Redesigning an antibody Fv against an FCB group endonuclease

A phenylalanine on one of the target's helices, among charged neighbours, marks a site that also extends across nearby strands. The target is an endonuclease from the FCB group, possibly a single domain of it.

Target sequence: MFKVYALYSEKYNKIYIGFTSNLEQRLTSHNELATKGYTIKYRPWKLIHQEGFETKSEAMQREKQLKSAKGREFIWAMIING

Starting antibody Fv: VH: EVQLQQSGPELVKPGASVKMSCKASGYSLEFLQLHWVKQKPGQGLEWIGYIQSWNGKTKYNEKFKGKATLTSDKSSSTAYMELSSLTSEDSAVYYCARFGPFGYWGQGTLVTVSA VL: DIVMTQSPATLSVTPGDRVSLSCRASQSIGLGLHWYRQKSHESPRLLIKYANQLLSGIPSRFSGSGSGSDFTLSINSVEPEDVGVYYCQNDKSFPLTFGSGTKLEIK

Predicted starting complex, target first:
């Protein structure tokens, strides 16, 4: 199963959207282990959304959709409305 | 505020089909992965499957393949579930629920299959 | 399929008691566990997402803990309004699966 996920940094009011085949390992990387990249600047991150897909291609297509202006608006609405 | 409004209760005969609806408000259905869940009277919850409203693709629990058919209509922000070849085992409340953890549930549609 | 096992099936308590509801997955589900309460004649209500994230509007007496395959929902001091059936749910792999529930009732 491939996961498309959204993270929220409450401290910095930021979101991050990604996909992975191992969500638990990826979350540890974002919050603790990684030494480079966007997400280390805005720790800590809270997982607020995930979607499961059977194929990598489906997950990649959904990630691209969620990274669009409308997709980010959809994710922000989840944060604001709960 | 997100709301999921489901169609009213159905009383149907064995062997028939029933189609119920779930209308989303507060968000465009365009981005929803909408799930369906069954609950027999006095029993627990079973996941039926989902539909991706933006492309019409579905995923079914193997238990419900051939029983349930999920469709959606983006223009009306409405998703549908059709149950075929009804038996008494299909008598239940059926919920639609928004993807993520299920934080938004419809009120449920009661289906009663009676000879 | 991932089997979600809840215990006890029924929990009868006195208001003010501290209670713990157990949920075990047949294999590791990481953070992919959610808790719901269903009151009589109502839809399920999400209480806790991703094992330990309490939803807005849920009283602070509720908490969740655990990861991997063993999870606990705790109510620090039970109130009469907390009666209902509590379900845990796997969100790690398909099919998505629910536990059989724990019925919480007041003596």
């Amino acid at each position: 199963m491939f996961k498309v996920y959204a993270l929220y940094s409450e401290k910095y009011n930021k979101i991050y959207i990604g996909f992975t085949s191992n969500l638990e390992q990826r979350l540890t990387s974002h919050n603790e282990l990684a030494t480079k990249g966007y997400t280390i600047k805005y720790r800590p991150w809270k997982l607020i959304h995930q979607e499961g897909f059977e194929t990598k291609s489906e997950a990649m297509q959904r990630e691209k959709q969620l990274k669009s202006a409308k997709g980010r608006e959809f994710i922000w609405a989840m944060i604001i409305n709960g | 505020e997100v709301q999921l409004q489901q169609s009213g209760p159905e009383l149907v005969k064995p062997g028939a089909s029933v189609k119920m609806s779930c209308k989303a408000s507060g968000y465009s259905l365009e981005f929803l992965q909408l799930h369906w869940v069954k609950q027999k009277p006095g029993q627990g919850l079973e996941w039926i499957g989902y539909i991706q409203s933006w492309n019409g693709k579905t995923k079914y629990n193997e238990k419900f393949k051939g029983k349930a058919t999920l469709t959606s209509d983006k223009s009306s922000s409405t998703a549908y579930m059709e149950l075929s070849s009804l038996t008494s085992e299909d008598s239940a409340v059926y919920y639609c629920a928004r993807f993520g953890p299920f934080g938004y549930w419809g009120q449920g549609t009661l289906v009663t299959v009676s000879a | 399929d991932i089997v979600m096992t809840q215990s006890p099936a029924t929990l009868s308590v006195t208001p003010g008691d501290r209670v713990s509801l157990s949920c075990r997955a047949s294999q590791s589900i990481g953070l992919g566990l959610h808790w719901y309460r269903q009151k009589s004649h109502e839809s399920p209500r999400l209480l806790i997402k991703y094992a330990n994230q309490l939803l807005s509007g849920i009283p602070s007496r509720f908490s969740g803990s655990g990861s991997g395959s063993d999870f606990t929902l705790s109510i620090n001091s039970v109130e009469p309004e907390d009666v209902g059936v509590y379900y845990c749910q796997n969100d790690k792999s398909f099919p998505l699966t629910f536990g059989s529930g724990t019925k919480l009732e007041i003596k």

All structures and binding outcomes here are computer predictions, not measurements. Numbering is sequential along each chain. Antibody residues are marked heavy or light, and all others belong to the target. Each step makes a replacement in the template, the best design so far.

1. Heavy L32, in CDR-H1, rests against that phenylalanine, target F74. Does heavy L32->I make the antibody less effective at binding? No, it is predicted to be about equally effective, and the template stays. Isoleucine also meets F74, so either hydrophobic shape seems to serve.

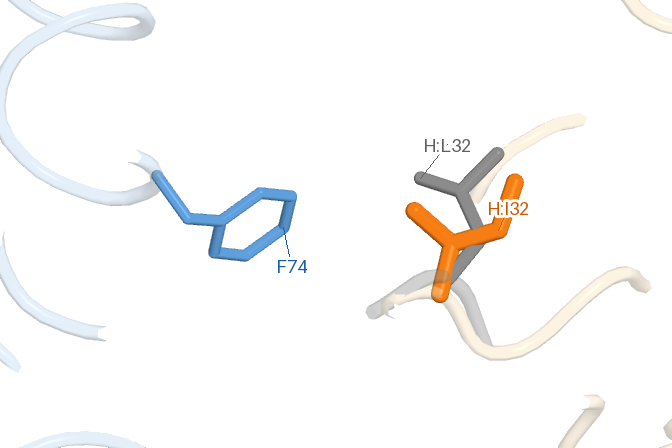
Heavy L32->I beside target F74, with the old side chain gray, the new one orange and target residues blue. The close-ups each come from a single predicted structure, whose polar contacts are dashed; the discussion ignores those that don't recur across predictions.

2. Light S93, in CDR-L3, grazes target M1. What would you expect light S93->V to do to predicted binding strength? Probably nothing, so serine stays. Valine also only brushes M1, apparently gaining little from being more hydrophobic.

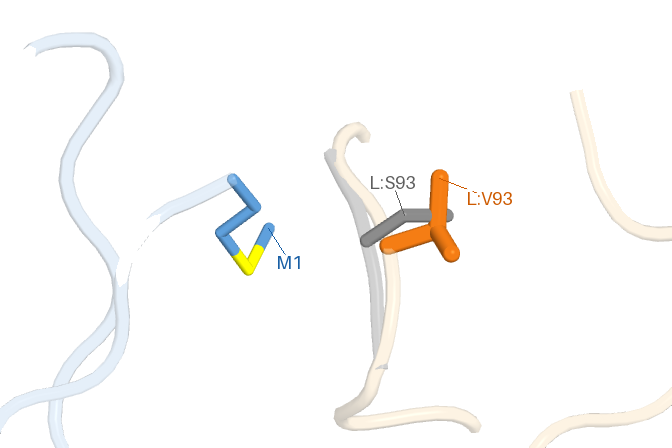
Light S93->V near target M1.

3. Light L31, in CDR-L1, has only faint contact with target E24. Claim: the light L31->H variant and the template bind about equally. True or false? True, as modelled, and leucine stays. Histidine adds backbone and side-chain hydrogen bonds with E24, but these may merely replace bonds to water.

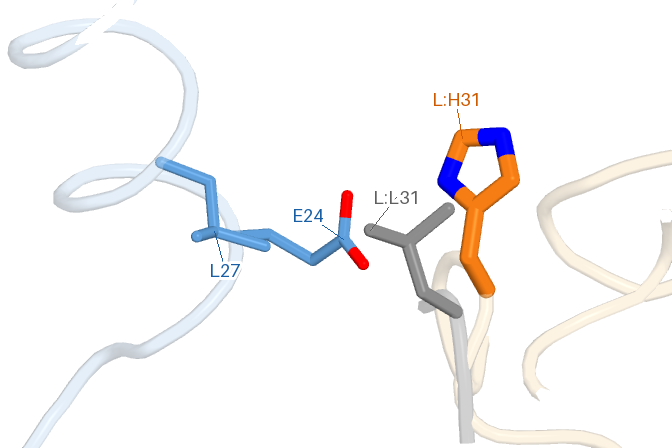
Light L31->H with target E24 and L27.

4. Heavy S28, in CDR-H1, makes no lasting target contact. Were the antibody to carry heavy S28->H, how would it fare? It is predicted to bind far better, and becomes the template. Histidine lies against E73 and F74, while heavy Y27 lets go of A77. The ring probably covers helix surface that serine cannot reach.

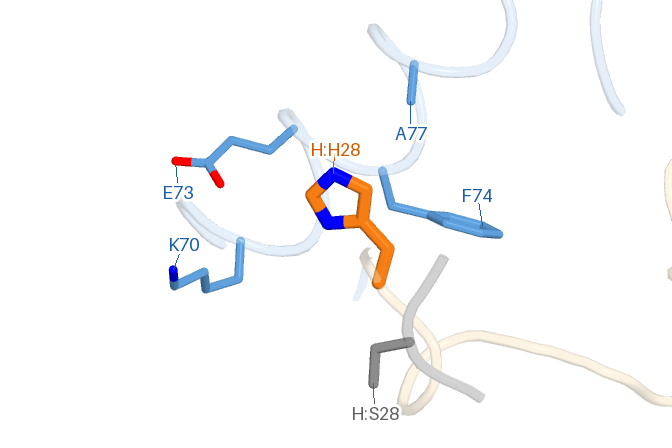
Heavy S28->H with target K70, E73, F74 and A77.

5. Heavy E30, in CDR-H1, just brushes target Q65. Predict the consequence of heavy E30->R for target engagement. Much weaker engagement is expected, so glutamate stays. Arginine finds no steady partner. Lost contacts hardly explain the drop, but a positive charge may be unwelcome in a loop facing R62 and K70.

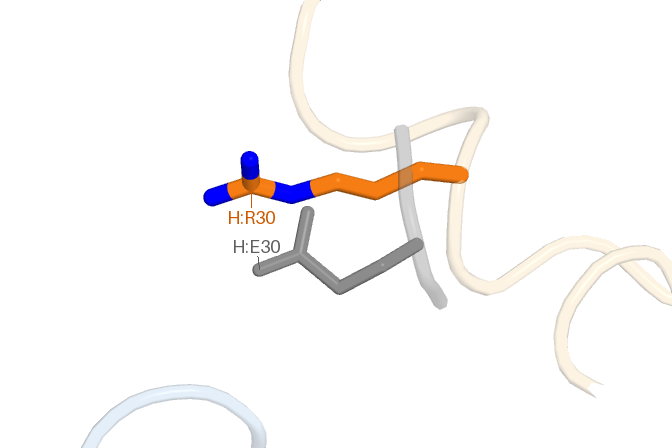
Heavy E30->R, with no target residue close enough to draw.

6. Heavy F31, in CDR-H1, nestles among target Q65, K70, G71 and F74, with a backbone hydrogen bond to R62. Assume heavy F31->S is introduced. Is binding predicted to drop? Yes, steeply, and the template stands. Serine keeps the R62 bond and the F74 contact but loses the others, probably leaving the ring's space unfilled.

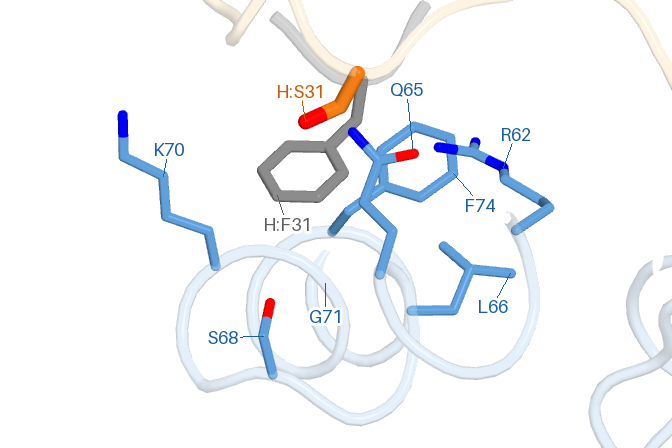
Heavy F31->S with target R62, Q65, K70, G71 and F74.

7. Heavy H28 lies against target E73 and F74. Does heavy H28->G make the antibody less effective? Yes, predicted binding weakens, so histidine stays. Glycine has no steady contact, which supports the idea that the ring itself contributes.

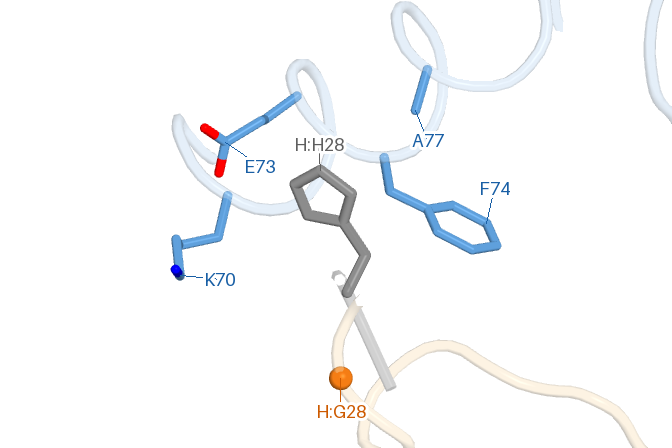
Heavy H28->G with target K70, E73, F74 and A77.

8. Heavy G100, in CDR-H3, sits at the fringe of target H49. What would you expect heavy G100->R to do to binding? It is predicted to weaken it greatly, and glycine stays. The variant cannot be placed reliably on the target, so its contacts are unknown. Perhaps arginine lacks room, or the loop needs glycine's flexibility.

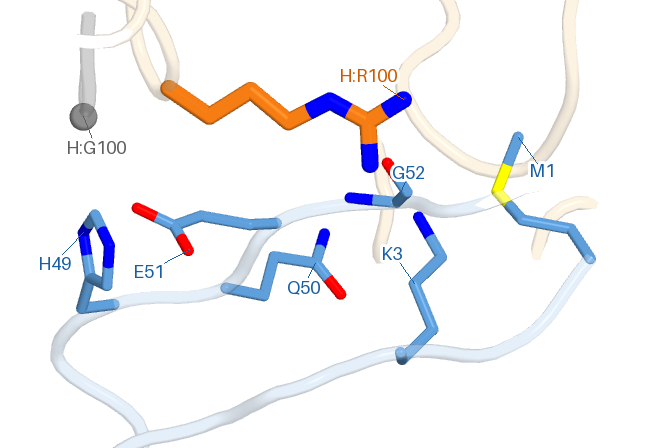
Heavy G100->R with target H49, Q50, E51 and G52.

9. Light I29, in CDR-L1, scarcely reaches target E24. Claim: the light I29->L variant and the template bind about equally. True or false? False; the variant is predicted to bind better and becomes the template. Leucine is just as remote, so its own contacts do not explain the gain. Light D91 gains hydrogen bonds to K3 and Q50, and heavy K59 settles against E54, suggesting an indirect adjustment of the fit.

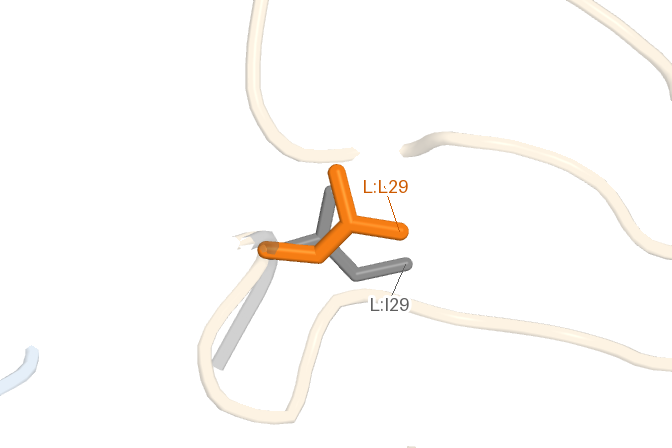
Light I29->L, with no target residue close enough to draw.

10. Heavy H28 still covers target E73 and F74. With heavy H28->F, how would the antibody fare? Likely on par with the template in predicted binding, so histidine stays. Phenylalanine keeps those contacts and reaches K70 and A77 as well. A flat ring seems to matter more than polarity or extra reach.

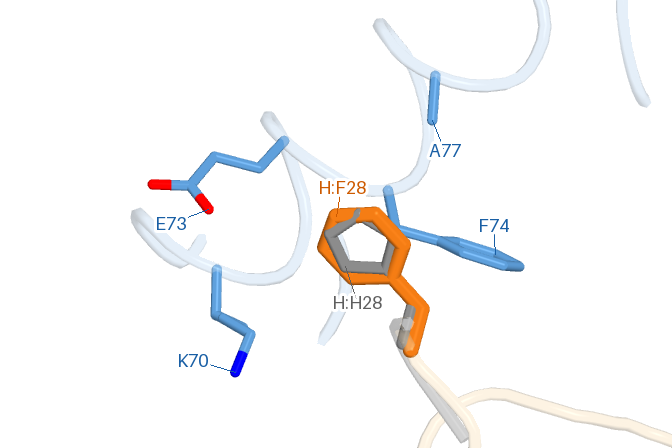
Heavy H28->F with target K70, E73, F74 and A77.

11. Heavy F99, in CDR-H3, only skims target H49 in this template. Predict the consequence of heavy F99->S. Weaker engagement is expected, and phenylalanine stays. Serine skims H49 and E51, so the contacts say little about why. The ring may support the loop or the junction between the antibody chains.

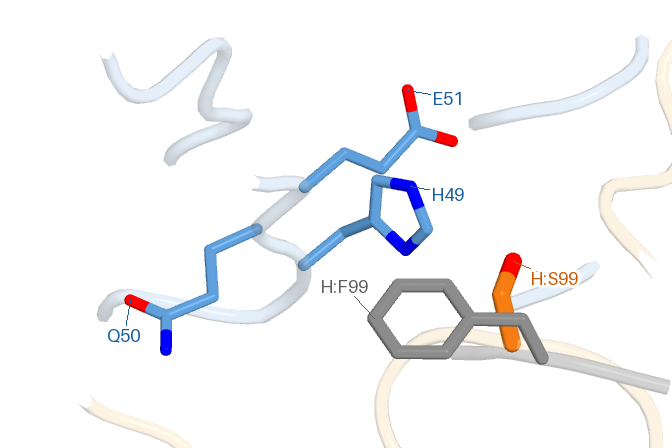
Heavy F99->S with target H49, Q50 and E51.

12. Heavy F31 sits among target Q65, K70, G71 and F74, its backbone bonded to R62. Assume heavy F31->E is introduced. Is binding predicted to drop? Yes, sharply, so the template stands. Glutamate keeps only a faint touch on R62, and heavy H28 loses F74. Despite the positive neighbours, a carboxylate appears a poor substitute for a hydrophobic ring.

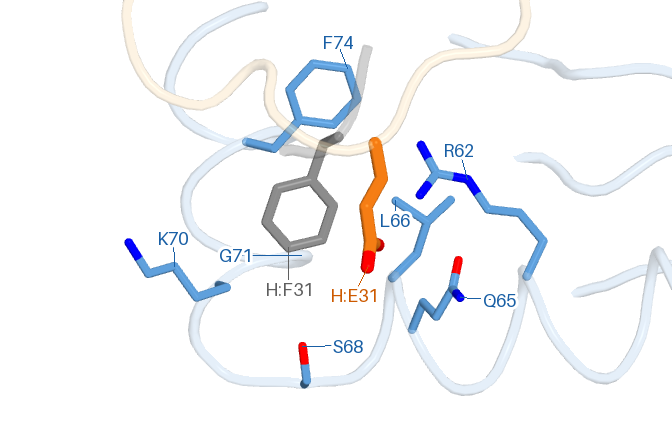
Heavy F31->E with target R62, Q65, K70, G71 and F74.

13. The ring of heavy H28 rests on target E73 and F74. Does heavy H28->L make the antibody less effective? Yes, far less by prediction, and histidine stays. Leucine loses both contacts and merely grazes K70. Hydrophobicity alone seems insufficient without a flat ring, though the contacts leave unclear why the penalty exceeds glycine's.

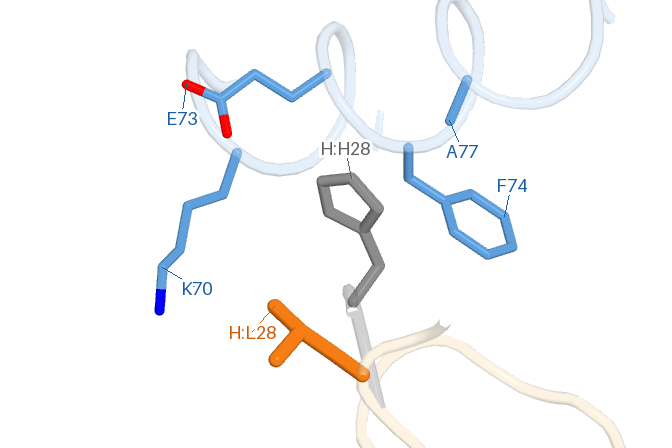
Heavy H28->L with target K70, E73, F74 and A77.

14. Heavy F31 fills the space by target Q65, K70, G71 and F74 and bonds to R62. What would you expect heavy F31->R to do? Predicted binding falls a long way, so phenylalanine stays. Arginine retains the R62 bond and F74 contact and forms a salt bridge with E73, but brings its charge close to K70. The pose shifts and heavy H28 loses its contacts. Repulsion and lost packing probably outweigh the bridge.

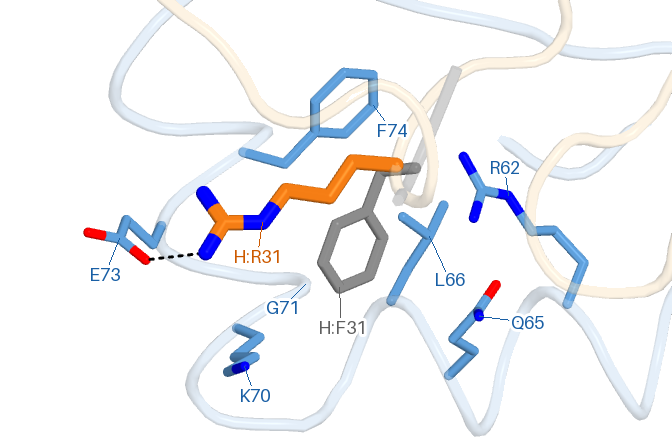
Heavy F31->R with target R62, K70, E73 and F74.

15. Light G32, in CDR-L1, makes glancing contact with target Q50. Claim: the light G32->L variant and the template bind about equally. True or false? False; the variant is predicted to bind better and becomes the template. Leucine fits against L23 and Q50, plausibly filling a gap with hydrophobic bulk, although light D91 loses its backbone bond to K3.

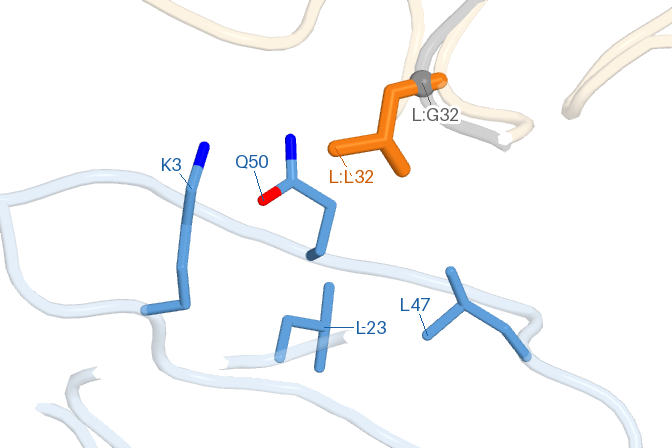
Light G32->L with target K3, L23, L47 and Q50.

The best design carries heavy S28->H + light I29->L + light G32->L. It has a confidently modelled interface and is predicted to bind far better than the starting antibody.

Final sequence: VH: EVQLQQSGPELVKPGASVKMSCKASGYHLEFLQLHWVKQKPGQGLEWIGYIQSWNGKTKYNEKFKGKATLTSDKSSSTAYMELSSLTSEDSAVYYCARFGPFGYWGQGTLVTVSA VL: DIVMTQSPATLSVTPGDRVSLSCRASQSLGLLLHWYRQKSHESPRLLIKYANQLLSGIPSRFSGSGSGSDFTLSINSVEPEDVGVYYCQNDKSFPLTFGSGTKLEIK

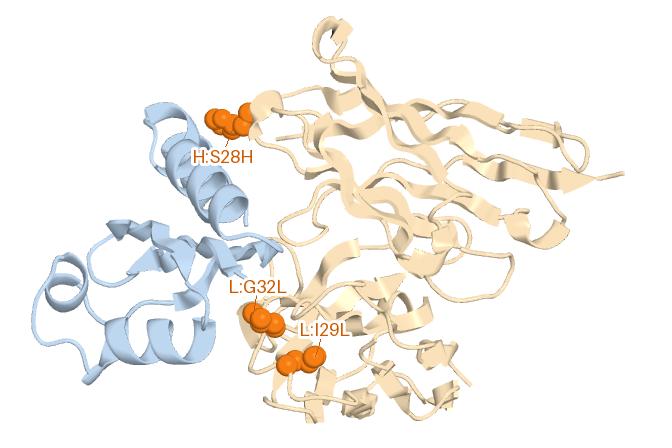
The final complex, with the target pale blue, the antibody pale orange and side chains that differ from the start as orange spheres.

The predictions favor covering the helical surface around target F74 with a ring at heavy 28, either histidine or phenylalanine, alongside phenylalanine at heavy 31 and leucine or isoleucine at heavy 32. They also favor keeping heavy E30, F99 and G100. On the light chain they prefer leucine at 32, against target L23 and Q50, and leucine at 29, whose benefit seems indirect.

Other modelled contacts go untested. Light Y50, Q53 and D91 hydrogen-bond along the target strand from L47 to Q50, heavy W54 lies against R62 and Q65, and heavy K59 pairs with E54.

The predictions argue against serine or either charge at heavy 31, serine, glycine or leucine at heavy 28, serine at heavy 99, and arginine at heavy 30 or 100. Overall, they favor well-fitted rings and hydrophobic packing over added hydrogen bonds or salt bridges.